Designing a minibinder against a bacterial asparaginase

The target is a bacterial asparaginase, possibly a single domain of the enzyme, and the binder is an 82-residue helical protein.

Target: MDKSISIFVTGGTFDKEYDEINGQLYFKETHLQEILKLGRCTVPVEIDTLMMIDSLQMTPHHRSRIVDACRTCRHHRIIITHGTDTMVDTAKVLAEAGMDKTIILTGAMIPYKFGSSDGLFNMGCSLSFVQTLPPGVYVAMNGRYFSWDKVRKNRITGIFEEI

Starting design: GYVERVDRIARAAVETDDPKELRRAATRFLFLFVKAGGYPNALASSAETAELVNRMYSAVRANDFEEFKRVAREWLEARARE

Predicted complex (target, then binder):
Amino acid sequence: MDKSISIFVTGGTFDKEYDEINGQLYFKETHLQEILKLGRCTVPVEIDTLMMIDSLQMTPHHRSRIVDACRTCRHHRIIITHGTDTMVDTAKVLAEAGMDKTIILTGAMIPYKFGSSDGLFNMGCSLSFVQTLPPGVYVAMNGRYFSWDKVRKNRITGIFEEI
Amino acid sequence: GYVERVDRIARAAVETDDPKELRRAATRFLFLFVKAGGYPNALASSAETAELVNRMYSAVRANDFEEFKRVAREWLEARARE
Repeated sequence: MDKSISIFVTGGTFDKEYDEINGQLYFKETHLQEILKLGRCTVPVEIDTLMMIDSLQMTPHHRSRIVDACRTCRHHRIIITHGTDTMVDTAKVLAEAGMDKTIILTGAMIPYKFGSSDGLFNMGCSLSFVQTLPPGVYVAMNGRYFSWDKVRKNRITGIFEEI
Repeated sequence: GYVERVDRIARAAVETDDPKELRRAATRFLFLFVKAGGYPNALASSAETAELVNRMYSAVRANDFEEFKRVAREWLEARARE
């Protein structure tokens, strides 16, 4: 029984850092290894950085690359770290591809490096959900999971909620 | 409170033509948003202004400082109607 988890990194607020010299946010590297180590994760995980892009800048081509990665992945348990603004758009594209896999999209509202980030919490939940949910595409945010077609980001609160 | 701090940040952003000053305003907004816990409505006076906070944060994350300035202007206009 293959219990390994693939984590695909696409960027988003989770991996942004603040550049004090230039006064802006930027992508340097994924912090996912640090998060797994901090959580003392013992589940076999393979991490692959597909891209480092803000989700508002994603094109259909970027989303197609994510689909291709998931389709060719040998593991049936997949977590995708993704920007929250268009996370549901990518979830829809993945669901329409019709894969027999459990795919979780997650991210953060606050960058991991800021110390008050929700990223560690969301990743912990995602690790649990990907091991327990049936095949399908889900969003895992804010301590909850949602089917890809029953979720929205509430722009007033910044919280994901069922529709 | 937080709403008045956003007012000051937005005014600074709208009133400057200096890219460094615009980035400083955006930085102040970023840290205020994080301090407030990352909830747009924690910085807002209404649903309209909460959505503007969300858009300002999106602009800062994308390093789109001209968009940040445009949304800051919308913030001030919305606040003036209150």

All structures and binding effects here are computed, with none measured in an experiment.

The binder meets the target mainly through its second and third helices. Helix 2 lays Leu30, Phe31, Phe33 and Val34 across a hydrophobic patch formed by the target's Tyr18, Leu25, Met109, Ile110 and Phe114. The following loop runs along target residues Ile156 to Ile159, and helix 3 faces a more polar area around the target's Asp85, Lys153 and Arg155. Each round makes replacements in the template, the best design so far.

The first round changes Arg61 to Thr, at the end of helix 3, and Ala62 to Pro, in the loop beyond. The variant is a keeper, predicted to bind better, and becomes the template. Arg61 has a salt bridge to target Asp85 and a hydrogen bond to Thr13, but also lies near the positive Lys153. Thr gives up all three, keeps the backbone hydrogen bond to target Lys16 and rests against Leu25. Pro62 meets target Asp54, which Ala only grazes, and binder Thr27 gains a hydrogen bond to the backbone of target Gly23. Less repulsion and a stiffer loop may both help, but their shares cannot be separated.

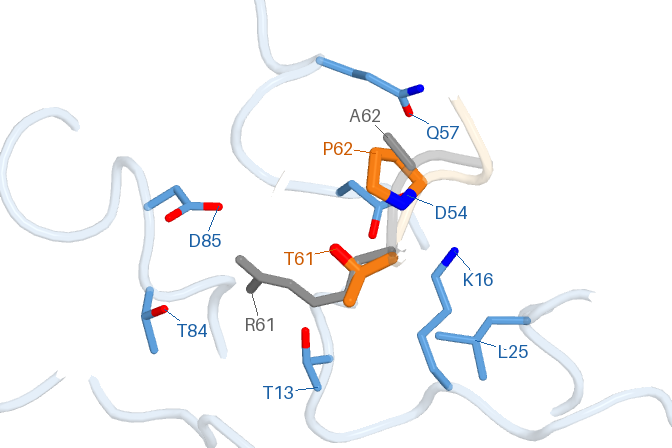
Arg61 to Thr and Ala62 to Pro near target Lys16, Leu25, Asp54 and Asp85, with old side chains in gray, new ones in orange and target residues in blue. Each close-up shows one of several predicted models, with close polar atoms joined by dashes; the text goes by what most predictions agree on, which may be fewer bonds.

Benchmarked against the template, Pro62 to His ranks lower for predicted binding. His still touches target Asp54 and reaches Leu56 too, but binder Thr27 loses its new hydrogen bond. Proline's backbone constraint may be worth more than the added reach.

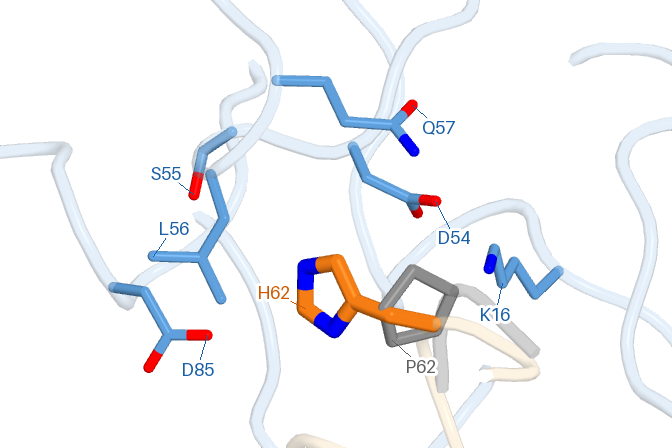
Pro62 to His near target Asp54, Leu56 and Gln57.

As for Phe31 to Lys in helix 2 with Ala50 to Val in helix 3, the binder ends up binding far worse in the model. Phe31 lies against the target's aromatic Tyr18 and Phe114, whereas Lys finds no lasting partner. Val50 touches target Ile156 just as Ala does. Binder Asn54 gains a hydrogen bond to the backbone of target Arg155, while Ser58 loses its bond to target Asp85. The missing ring is the likelier cause, though neither replacement is tried alone.

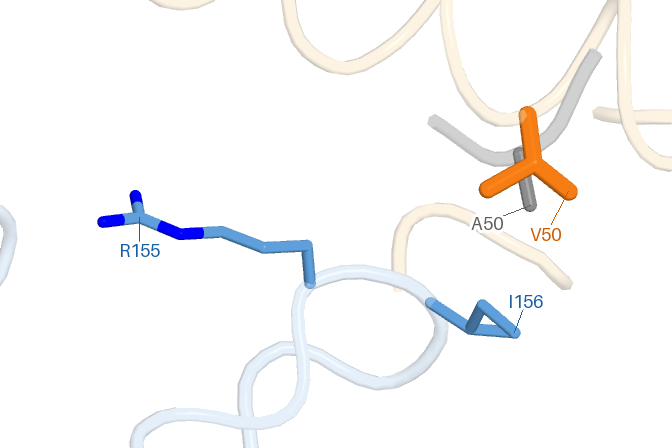
Ala50 to Val beside target Arg155 and Ile156.

Tyr39 to Phe with Glu51 to Tyr is predicted to roughly preserve affinity, so the template stays. Either ring at loop position 39 rests on target Ile159, suggesting that the hydroxyl is dispensable. In helix 3, position 51 trades contact with target Ile156 for Arg155.

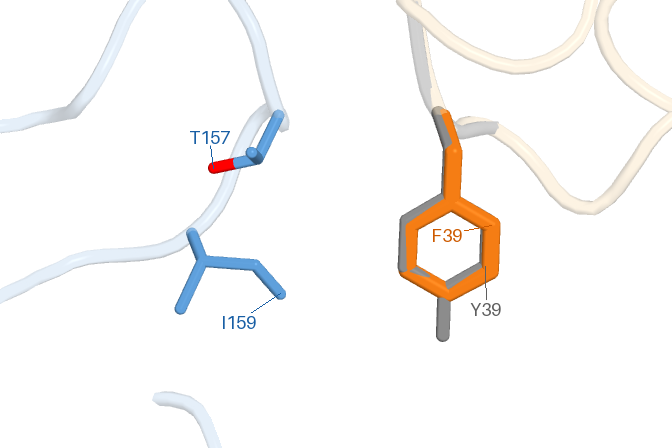
Tyr39 to Phe beside target Thr157 and Ile159.

What Arg23 to Leu and Thr61 to Trp do to predicted binding is weaken it greatly. In helix 2, Leu23 settles against target Gly23, which Arg only brushes in this template. Trp61 keeps the contacts with target Lys16 and Leu25 and adds Thr13 and Pro111, but binder Pro62 comes off target Asp54. The bulky ring may displace the neighboring loop, although a cost from Leu23 cannot be excluded.

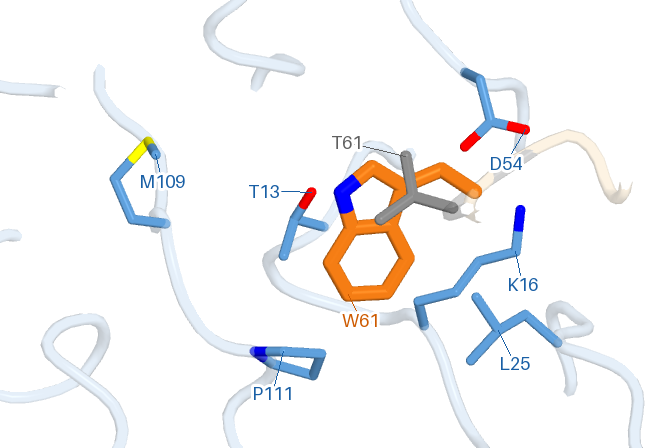
Thr61 to Trp among target Thr13, Lys16, Leu25 and Pro111.

The Leu30 to Asp variant is one to drop, predicted to bind far worse. Leu30 sits in helix 2 against target Leu25, and with Asp the complex can no longer be modelled with confidence. The probable reason is the cost of stripping water from a carboxylate on a hydrophobic surface.

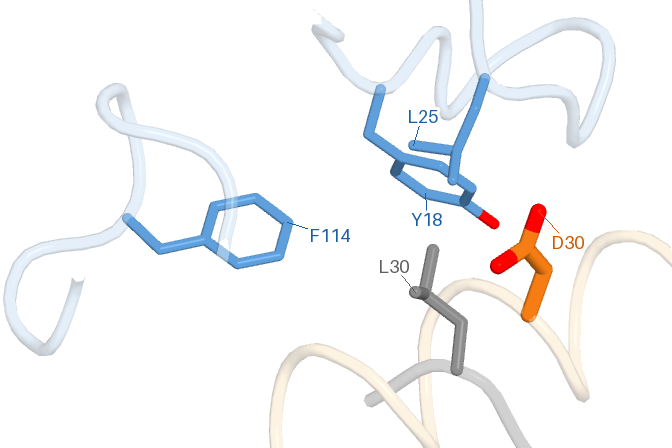
Leu30 to Asp facing target Tyr18, Leu25 and Phe114.

Set against the template, Asn41 to Leu ranks about equally for computed binding and is not kept. In the loop, Asn41 makes a backbone-to-backbone hydrogen bond with target Ile156 and touches Thr157. Leu retains only packing on Ile156, and binder Tyr39 leaves target Ile159. The contacts do not explain why these losses cost so little.

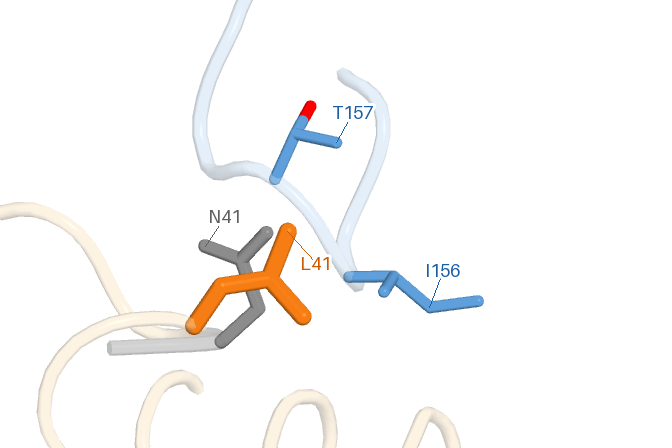
Asn41 to Leu beside target Ile156 and Thr157.

With Asn54 to His, the binder ends up binding better in the prediction, and this becomes the template. From helix 3, Asn only rests against target Arg155. His keeps that contact, and also touches and hydrogen-bonds to Lys153. A largely neutral ring that can accept a hydrogen bond seems well suited to these two positive neighbors.

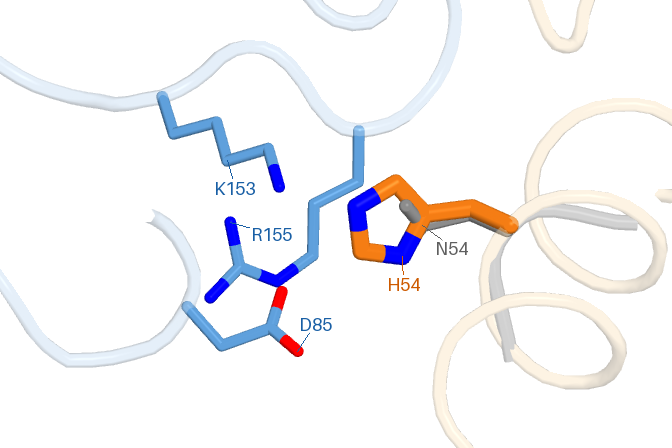
Asn54 to His near target Asp85, Lys153 and Arg155.

Leu30 to Phe with Tyr57 to Ser is predicted to reduce affinity. Phe30 keeps Leu's contacts with target Leu25 and Phe114 and adds Pro111, and binder His54 gains a hydrogen bond to target Asp85. However, Tyr57 in helix 3 both covers target Met109 and hydrogen-bonds to its backbone, and the short Ser does neither. Binder Phe33 also loses Met109. Uncovering that methionine plausibly outweighs the gains, though Phe30 is not judged separately.

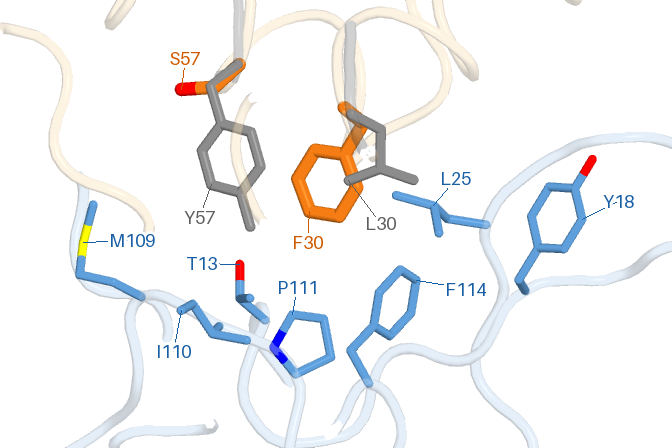
Leu30 to Phe and Tyr57 to Ser around target Leu25, Met109, Pro111 and Phe114.

The computed effect of Ala50 to Gly with Phe65 to His is to weaken binding. Without its methyl group, position 50 hardly reaches target Ile156, and binder Ala47 loses that residue too. Gly also tends to destabilize helices. Phe65 in helix 4 only skims target Gly23 and Gln24, and His makes no lasting contact, so any effect there may act through the binder's own fold.

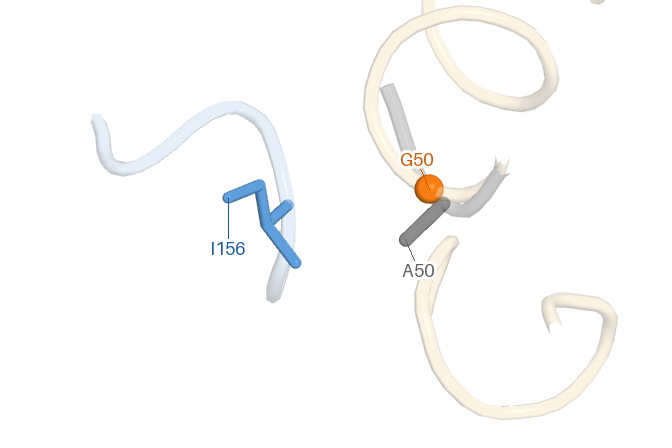
Ala50 to Gly beside target Ile156.

The His54 to Lys variant is discarded, as it is expected to bind far worse. Lys forms a salt bridge with target Asp85, but gives up the hydrogen bond to Lys153 and the contact with Arg155. It also puts a positive charge near Lys153. This echoes the original Arg61 and suggests that reaching Asp85 does not repay the repulsion.

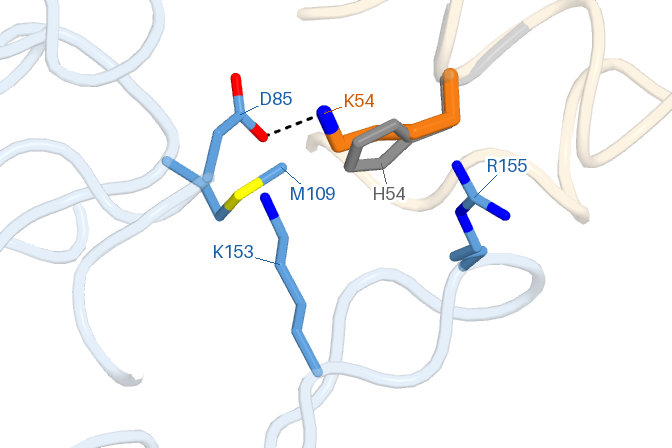
His54 to Lys among target Asp85, Lys153 and Arg155.

Compared with the template, Pro40 to Trp with Asn41 to Leu ranks far lower for predicted binding. Pro40 fits against target Ile156, Thr157 and Gly158, and Trp extends this to Met109, Lys153 and Arg155. Yet position 41 loses its backbone hydrogen bond and almost all contact with target Ile156. Since Leu41 alone is neutral in an earlier template, suspicion falls on Trp40, which may distort the loop.

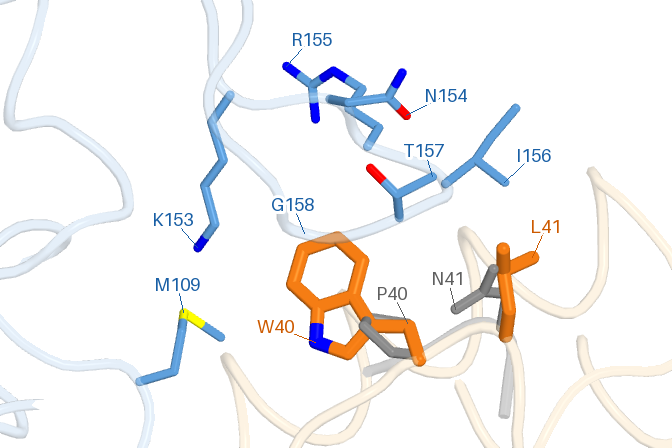
Pro40 to Trp and Asn41 to Leu along target Lys153 to Gly158.

As for Phe29 to Leu with Ala47 to Asp, modelled binding ends up better, and both are carried forward. Position 29 in helix 2 has no lasting target contact either way, and position 47 in helix 3 touches target Ile156 both before and after. The only addition is binder Leu30 meeting target Tyr18, which also occurs in some poorer variants. The contacts leave this gain unexplained.

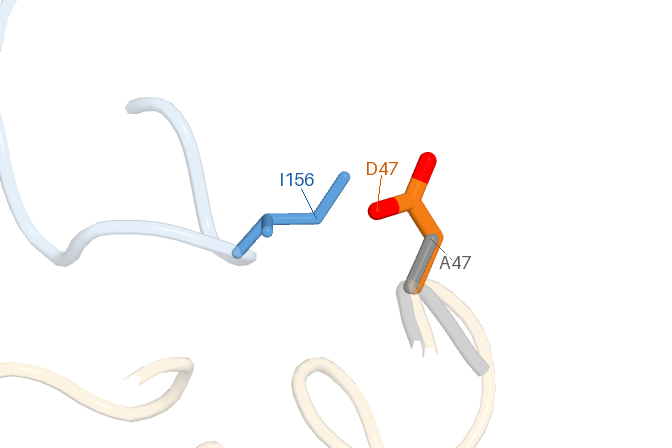
Ala47 to Asp beside target Ile156.

Val34 to Arg with Tyr39 to Asn is predicted to reduce affinity sharply, and no reliable bound arrangement emerges. In the template, Val34 in helix 2 nestles against target Ile110 and Phe114, and Tyr39 covers Ile159. Both replacements put polar groups where hydrophobic contacts were, so either could be responsible.

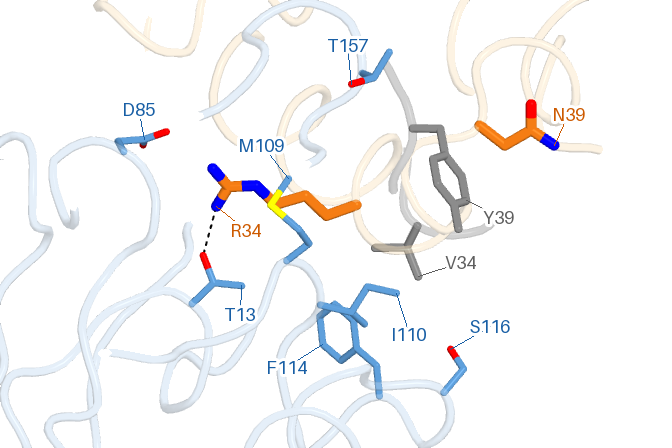
Val34 to Arg and Tyr39 to Asn near target Ile110, Phe114 and Thr157.

What Tyr57 to His does to computed binding is weaken it greatly. The shorter ring loses the hydrogen bond to the backbone of target Met109 and scarcely touches that residue. Binder Thr27 and Leu30 also lose their links to target Gly23 and Tyr18, respectively. As with Ser57, tyrosine's reach appears to be what is missing.

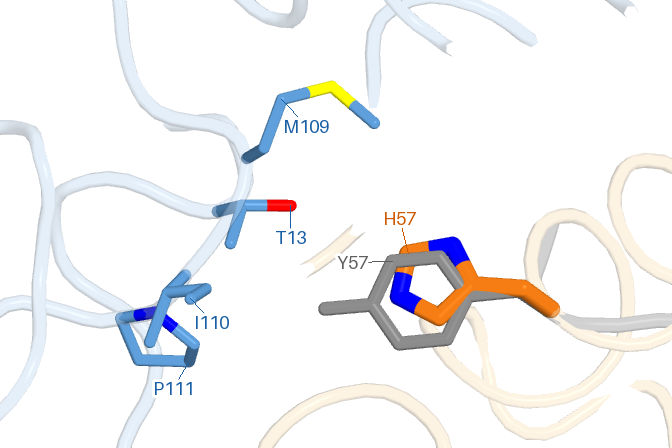
Tyr57 to His near target Met109, Ile110 and Pro111.

The best design carries Phe29 to Leu, Ala47 to Asp, Asn54 to His, Arg61 to Thr and Ala62 to Pro. It is predicted to bind far better than the start, with a confidently modelled interface.

Final design: GYVERVDRIARAAVETDDPKELRRAATRLLFLFVKAGGYPNALASSDETAELVHRMYSAVTPNDFEEFKRVAREWLEARARE

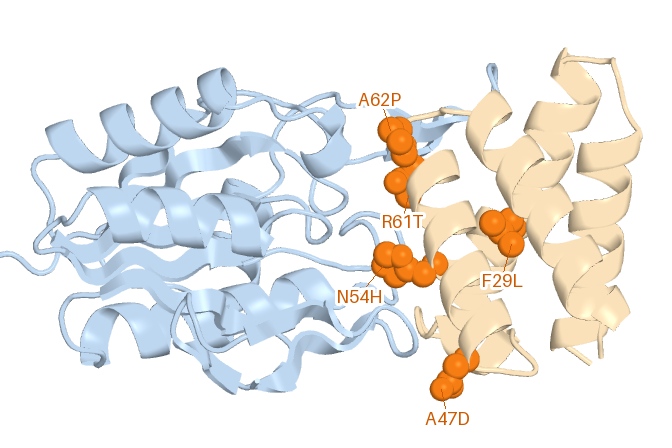
The final complex, with the target in pale blue, the binder in pale orange and side chains that differ from the start as orange spheres.

For this target, the predictions favor hydrophobic side chains at binder positions 30, 31 and 34, over the target's Tyr18, Leu25, Ile110 and Phe114, and a Tyr at 57 to reach the backbone of target Met109. Along target Ile156 to Ile159, they favor an aromatic ring at 39, Pro at 40 and Ala at 50, with some freedom at 41 and 51. His at 54 suits target Lys153, and the compact Thr61 and Pro62 pair suits the surface by target Leu25 and Asp54. The evidence is firmest at positions 30, 54, 57 and 62, each changed on its own. The predictions argue against charge on the hydrophobic patch, positive side chains near target Lys153, and Trp at 40 or 61, where extra contacts accompany poorer binding.